The binder covered a strand edge of a DUF268 domain-containing protein from Helicobacter, together with the hydrophobic side of a neighbouring helix and a patch of strand and loop residues bearing several charges.

Target: MEHFGLGRYGDPIEPDAWEKALKSFQRVLKSKGRLFFSVPVASEDRLCFNAHRIYKPQSIIDVLDEMQIIEMGYIPDTLDVVECMKWENESLQINQNAIASLPAPHKRSYCTGLFAFEKK

Starting design, a 93-residue minibinder: GKFRFYITTGKPVTFGGKVEIEAKDKNSIIIIMQLGNTIFVFMVPSPKKAKKVVKIFFKRIFDEIKKENLDEEDIEELIYYLEKIEDWLLEED

Computed backbone of the complex, before any changes:
Amino acid sequence: MEHFGLGRYGDPIEPDAWEKALKSFQRVLKSKGRLFFSVPVASEDRLCFNAHRIYKPQSIIDVLDEMQIIEMGYIPDTLDVVECMKWENESLQINQNAIASLPAPHKRSYCTGLFAFEKK
Amino acid sequence: GKFRFYITTGKPVTFGGKVEIEAKDKNSIIIIMQLGNTIFVFMVPSPKKAKKVVKIFFKRIFDEIKKENLDEEDIEELIYYLEKIEDWLLEED
């Protein structure tokens, strides 16, 4: 497997590394394959000084345009998992209040997003 | 084997089809595990959340392996590697 685009030792980190990695995972999975991952999330996208990115959840969903979102949630600093989306009975259930509770991105305070997708 | 693990700390680390845990920086840890047609990727951006993220992801891995016809040796091997990854990530020893 090629490197994940997160930068080589000593190399600059590319801002779109996560998008390229997600596209690669999407590409290698066969139909009905599943992808589970975590990534920093907030109410808006942000590229932080330490070269990591914080994502608005919809930005992640938009990248994986050949996948069906199965679940999405996040872990805030309080460590209580917040459930935001779940695919049930052929319908996507969305907790709009949970999503709206995501704070603005901050370099030292951000939520850990938890995503589950299935390849169409 | 049936399991493939890749661990990176922002540096290229490739061990193709076996677990080889070697990292010097835990600030941007990314673990990739592939089991059949399923990929798990998690990033633990801080030690504060590491324990919670690890528990959630390991639980998801075990839920997904129930869909596979793994024998006891495969399950024992998986548990062995997950425990080594957990120890490394949390580094309590």

At the start, the binder's fifth strand paired with the target backbone from R34 to S38, placing binder I39 and V41 against target F25. The binder's first helix reached from target R34 and F36 across to I75 and D77.

All structures and reported effects came from a prediction model's assessment of the interface, and nothing was measured. Each mutant was built on the best design so far, the incumbent, and compared with it. Residues are the binder's unless labelled as the target's.

## Mutant 1

The first change was Y6M/K11V/I32T/E64D, and the predicted verdict was roughly neutral, so the start remained the incumbent. V11 picked up target A17, T32 still touched target F25, and position 6 stayed unengaged. The shorter D64 lost the salt bridge to target R34, possibly offset by new packing of P12 on target A21 and F25 as the binder shifted.

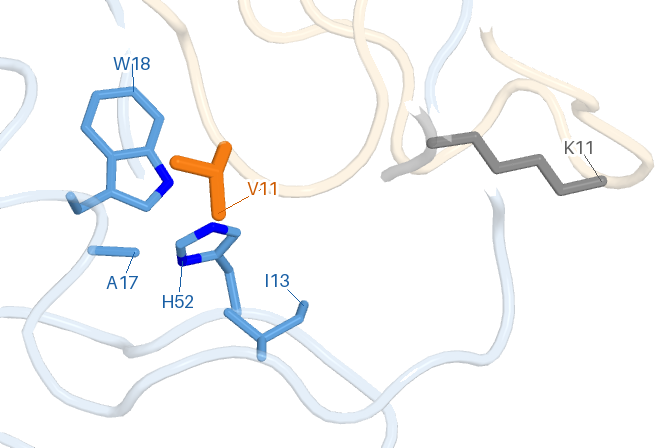
K11V with target I13, A17, W18 and H52, showing the old side chain in gray, the new one in orange and target residues in blue. In every panel, a dashed line is a polar contact in that particular model; only those that persist from model to model count as bonds in the text.

## Mutant 2

Incorporating N37S/I39R/K48L/K49R was predicted to reduce affinity sharply. S37 lost asparagine's hydrogen bonds to the backbone of target K30 and S31. R39 left the hydrophobic patch of target F25, L29 and L35, which would suit a charge poorly. R49, though still positive, lost the salt bridge to target D77, and L48 touched nothing steadily. Any of these could have contributed.

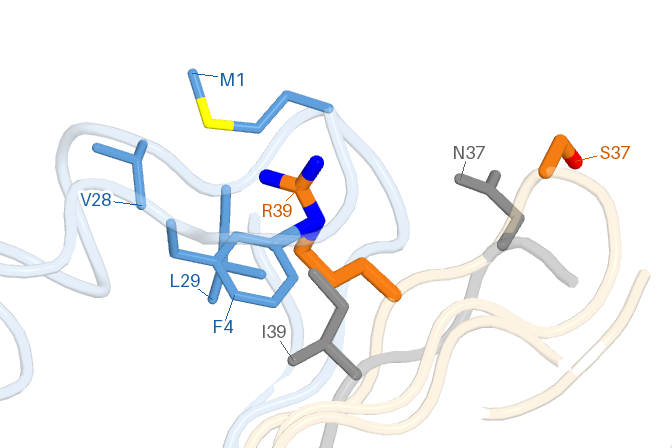
I39R and N37S with target M1, F4, V28 and L29.

## Mutant 3

G17K, in a binder loop, had an essentially neutral influence on predicted binding and was not kept. Neither residue made steady contact with the target, which probably explains the tolerance.

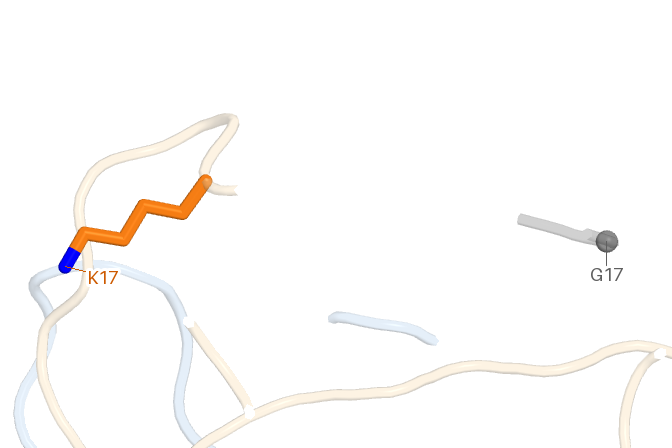
G17K, with no target residue close enough to be drawn.

## Mutant 4

In the model, F40Q/V41D/P45V left the binder far worse at binding. It could no longer be placed reliably, so the new contacts were unknown. Previously F40 had rested on target F36, V41 had sat among target W18, F25 and F37, and P45 had been marginal. Putting a carboxylate among those aromatic rings was a plausible cause, though it was not tested alone.

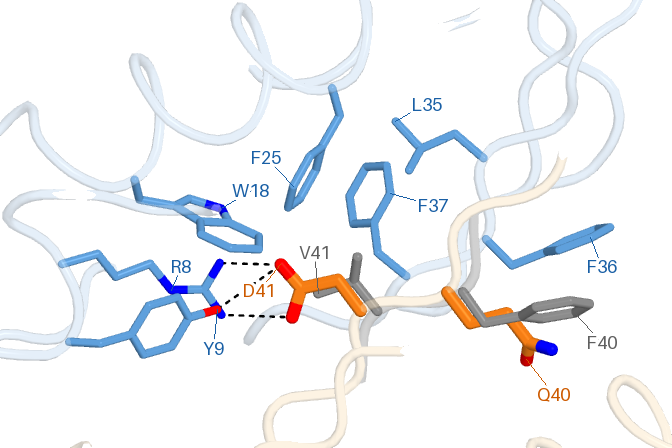
V41D and F40Q with target W18, F25, L35, F36 and F37.

## Mutant 5

Against the incumbent, K24E/M43S/R60K/K67R was predicted to be a better binder, and it took over. R67 remained near the like charge of target R34, but now packed against it and hydrogen-bonded to the backbone of target K32. K60 preserved the salt bridge to target E71, and position 24 stayed out of contact. S43 gave up methionine's packing on target W18 and P40 while keeping the backbone bond to target S38. R67 offered the clearest new interaction, but the credit belonged to the set.

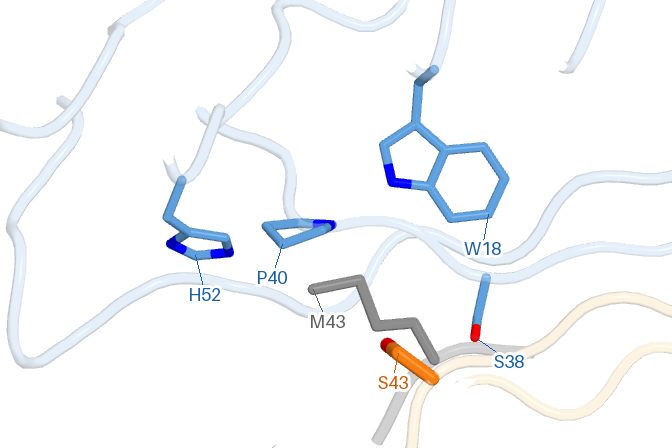
M43S with target W18, S38, P40 and H52.

## Mutant 6

For Y6K/S43G/K48R/L90D, the computed effect was about nil, and the incumbent stayed. R48 added a salt bridge and a backbone hydrogen bond to target D77, while K6 lost tyrosine's contact with target H3. G43 kept the bond to target S38, which needs no side chain, and position 90 made no steady contact. Gains and losses may have cancelled.

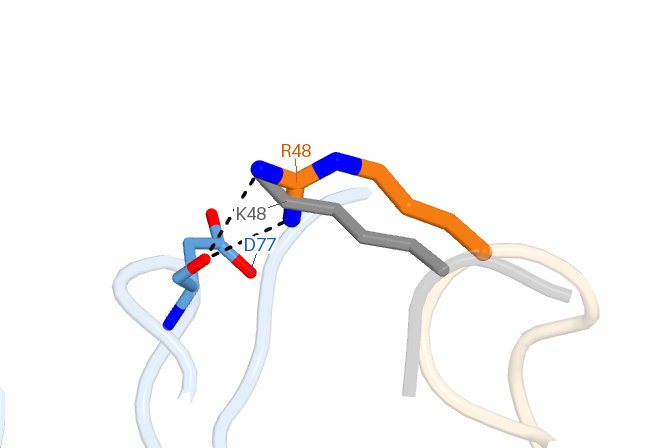
K48R with target D77.

## Mutant 7

Next came Y6S/I39W/K49A/R67Q, with a predicted verdict of destabilizing for binding. W39 kept the strand pairing but lost target L35, perhaps because the large ring fitted less well. A49 had neither the charge to pair with target D77 nor the length to pack along target I75 and P76. S6 and Q67 both lost their contacts, so the damage could not be assigned to one mutation.

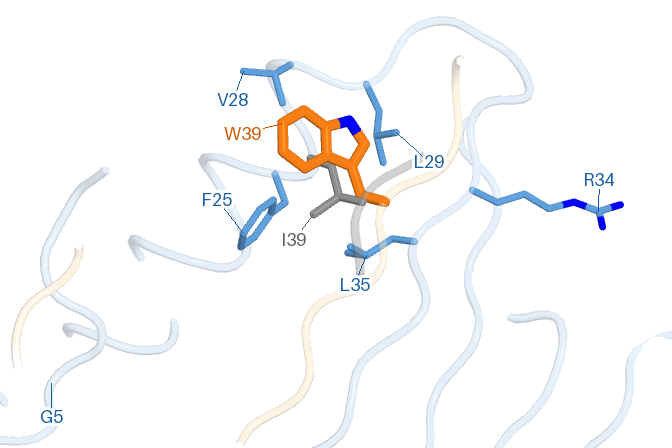
I39W with target F25, V28, L29, R34 and L35.

## Mutant 8

Introducing I30L/I39T/F40L/S43N lowered predicted affinity greatly. The smaller, more polar T39 lost target L29, and nearby N37 let go of target K30. L40 still touched target F36, while L30 and N43 both gained packing on target W18. A poorer fit around position 39 may have mattered, but the contacts did not fully explain so large a drop.

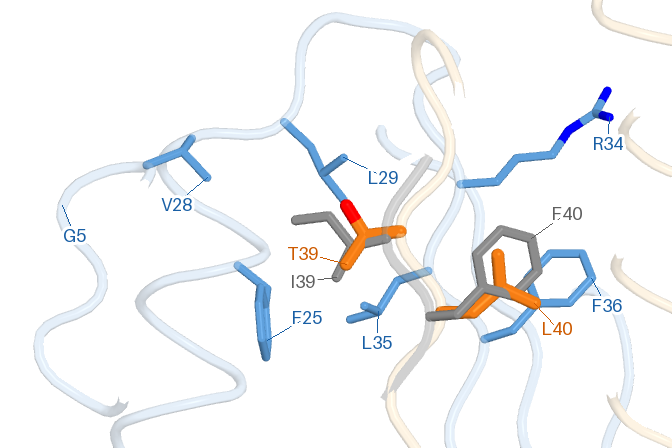
I39T and F40L with target F25, L29, L35 and F36.

## Mutant 9

V53I, within the binder's first helix, favored binding in the prediction and was carried forward. Like valine, isoleucine only grazed target I75 and T112. However, the binder shifted: K49 gained hydrogen bonds to target T112 and the backbone of target I75, and F57 reached target L114. The extra carbon probably helped indirectly, by adjusting how the helix sat.

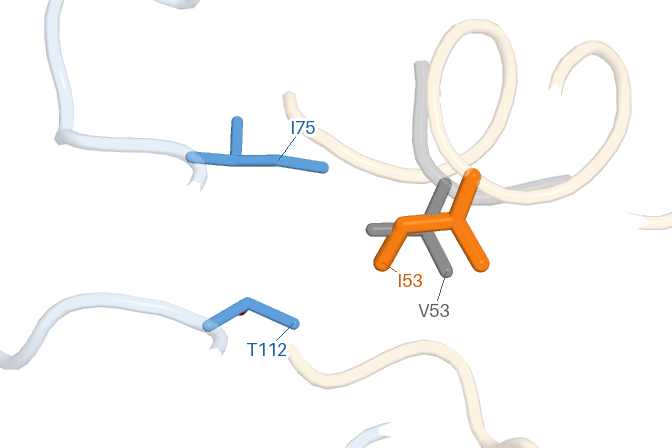
V53I with target I75 and T112.

## Mutant 10

In the model, R67Y appeared to leave the binder worse at binding. Tyrosine lost both the hydrogen bond to the backbone of target K32 and the packing on target R34. Elsewhere, I53 gained contact with target T112 while K49 lost its bond there. This single mutation suggested that arginine's interactions outweighed the cost of sitting near another positive charge.

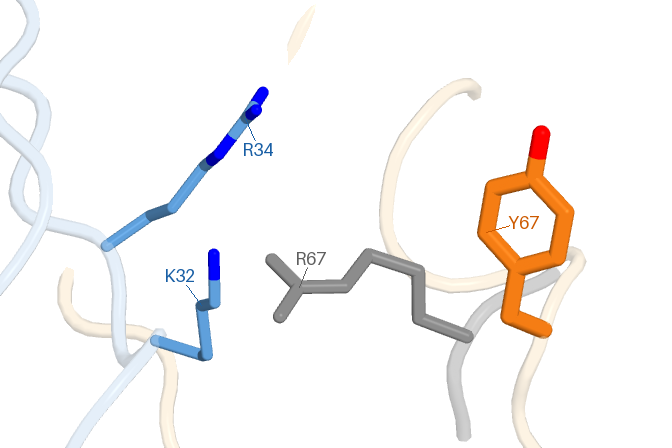
R67Y with target K32 and R34.

## Mutant 11

Compared with the incumbent, F40A was predicted to be a poorer binder. Alanine scarcely reached target F36, where phenylalanine had packed. K49 also came away from target I75 and L79, so the ring may have helped position the helix as well as covering its aromatic partner.

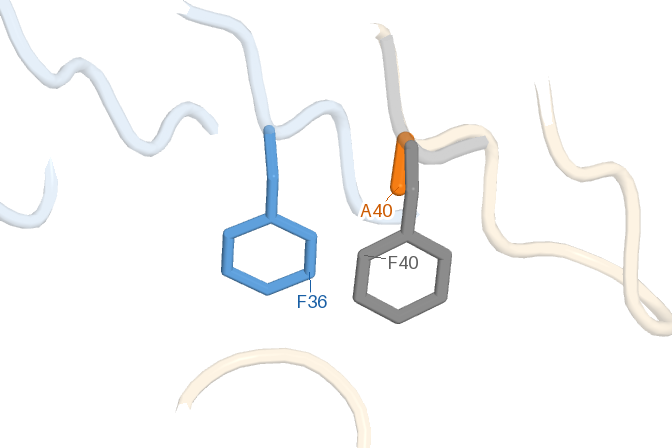
F40A with target F36.

## Mutant 12

The computed effect of I39E/V41S/K48M was strongly unfavorable. E39 lost target L29 and L35, S41 lost target W18, F25 and F37, and M48 loosened its contact with target L79. The backbone hydrogen bonds at 39 and 41 survived, suggesting that strand pairing was not enough without hydrophobic side chains to cover this surface.

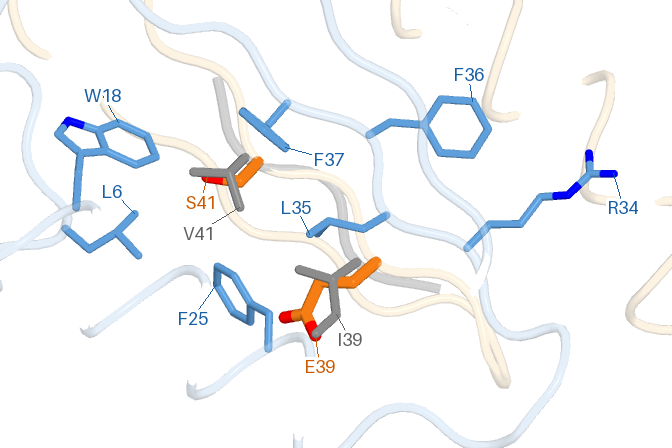
I39E and V41S with target W18, F25, L35, F36 and F37.

## Mutant 13

For I30V, the predicted verdict was close to neutral, and the incumbent stood. Isoleucine had only brushed target W18, and valine made no steady contact, so there was apparently little to lose by trimming it.

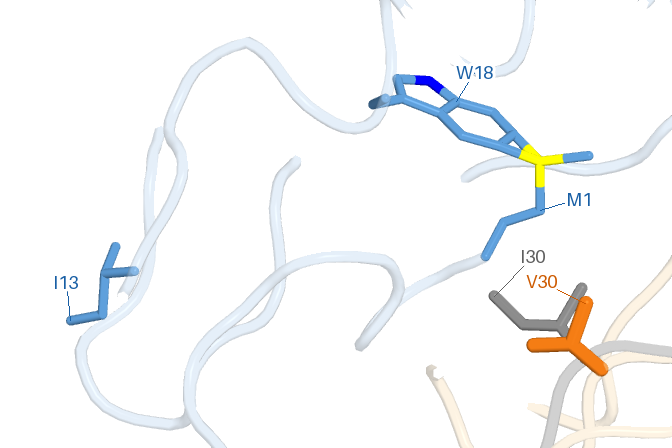
I30V with target M1, I13 and W18.

## Mutant 14

Incorporating F5L/F15Y/K49E/R67M was predicted to reduce affinity. E49 kept a hydrogen bond to target T112 but lost lysine's packing, its bonds to the target backbone and its salt bridge to target D77, which a glutamate would tend to repel. M67 lost its hold on target K32 and R34. Position 5 remained unengaged and Y15 still touched target F4, making 49 and 67 the likelier causes.

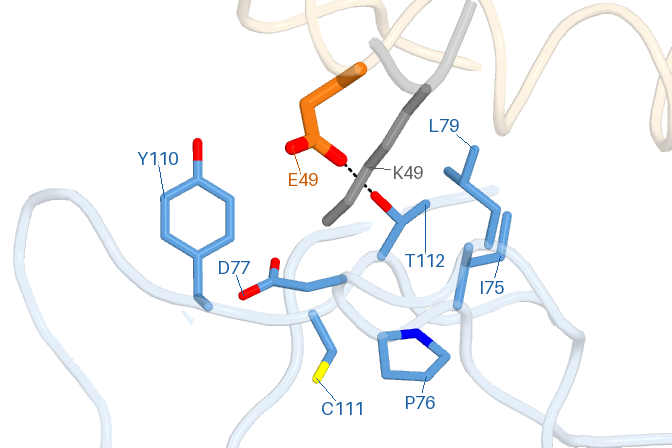
K49E with target I75, D77, L79, Y110 and T112.

## Mutant 15

T8V/T9N/M33L favored predicted binding and became the incumbent. V8, on the binder's first strand, packed on target I13, where threonine had only skimmed target G7, R8 and Y9. Swapping a hydroxyl for a methyl plausibly suited that nonpolar partner. N9 lay marginally against target D11 and P12, and position 33 made no steady contact. F3 and E77 also gained contacts with target H3. None of the mutations was tested separately.

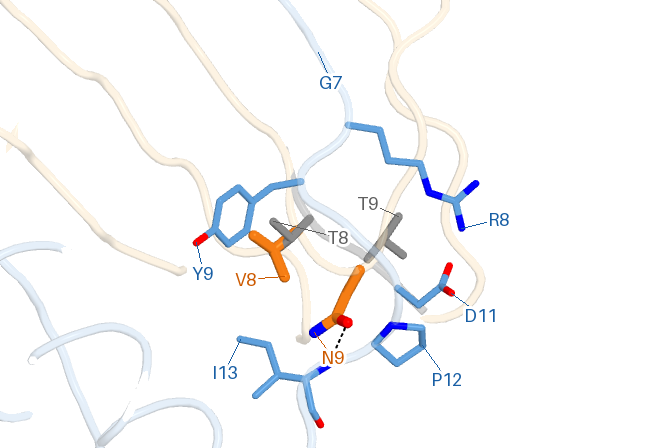
T8V and T9N with target G7, R8, Y9, D11, P12 and I13.

## Mutant 16

As modelled, Y6K/I30R/K48R left the binder worse at binding. R48 again formed a salt bridge with target D77, but K6 lost tyrosine's packing on target Y9, and R30 sat near the like charge of target R8. F3 and F5 also detached from target H3, F4 and G5. Y6K and K48R had been tolerated in mutant 6, which pointed to I30R or to a greater reliance on the first strand in this incumbent.

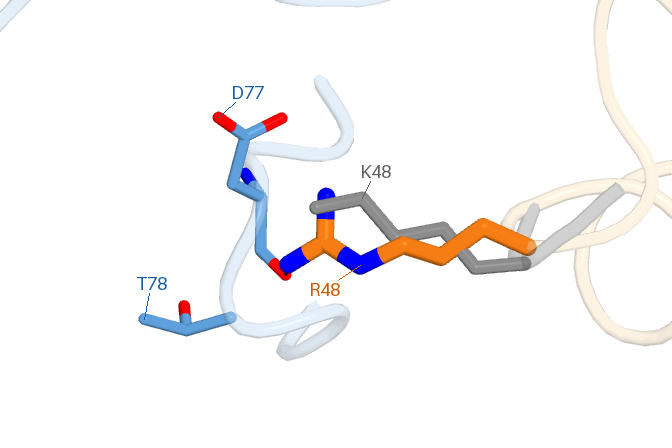
K48R with target D77 and T78.

## Mutant 17

Against the incumbent, V19L/I30R/I39P/Y81R was predicted to be a much poorer binder. Proline has no backbone NH to donate, and P39 lost the strand pairing with target R34 as well as packing on target L29. R81 lost tyrosine's contact with target F4, and F3 and F5 detached again. R30 packed on target W18 this time, while position 19 stayed out of contact.

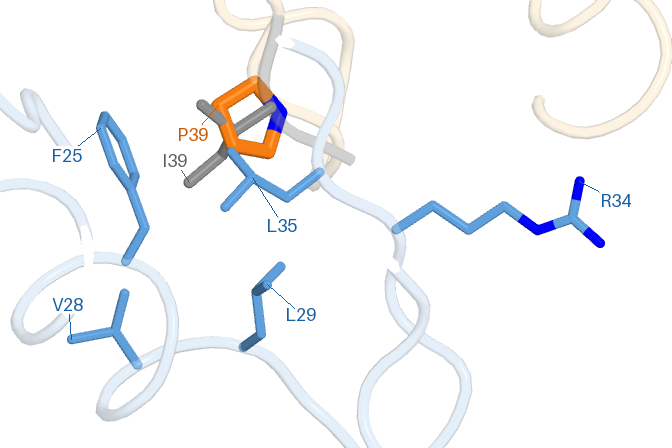
I39P with target F25, V28, L29, R34 and L35.

## What the predictions favored

The best design was mutant 15, carrying T8V/T9N/K24E/M33L/M43S/V53I/R60K/K67R. It was predicted to bind far better than the start, with a confidently modelled interface.

Final design: GKFRFYIVNGKPVTFGGKVEIEAEDKNSIIIILQLGNTIFVFSVPSPKKAKKIVKIFFKKIFDEIKRENLDEEDIEELIYYLEKIEDWLLEED

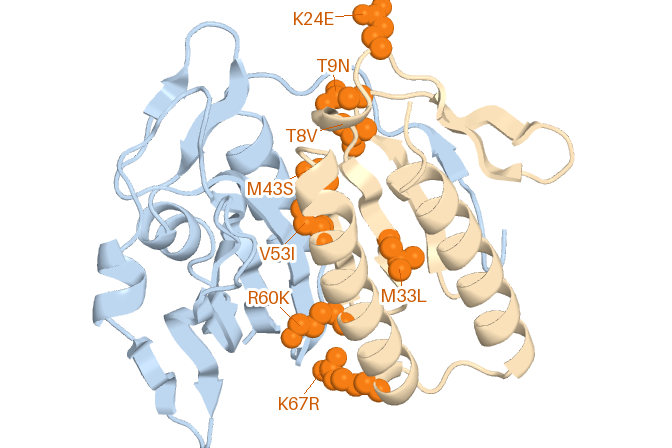
The whole final complex, with the target in pale blue, the binder in pale orange and side chains that differ from the start as orange spheres.

At the centre, the predictions favored a strand paired with target R34 to S38, with branched hydrophobic side chains at 39 and 41 against the patch around target F25, and phenylalanine at 40 on target F36. Every mutant replacing I39 or V41 fared worse, although each carried other mutations. N37 held the adjoining target loop through hydrogen bonds.

Along the first helix, they favored lysine at 49 beside target D77, isoleucine at 53, and arginine at 67 reaching the backbone of target K32. The best design also paired K60 with target E71 and E64 with target R34. Its first strand lay along target G5 to G7, with nonpolar V8 against target I13.

Positions 17 and 43 tolerated some change, as did 30 when trimmed to valine, and an added salt bridge from 48 came with no net gain. The predictions argued against charged, polar or oversized residues at 39, proline in the paired strand, polar residues at 41, alanine at 40, and giving up K49 or R67.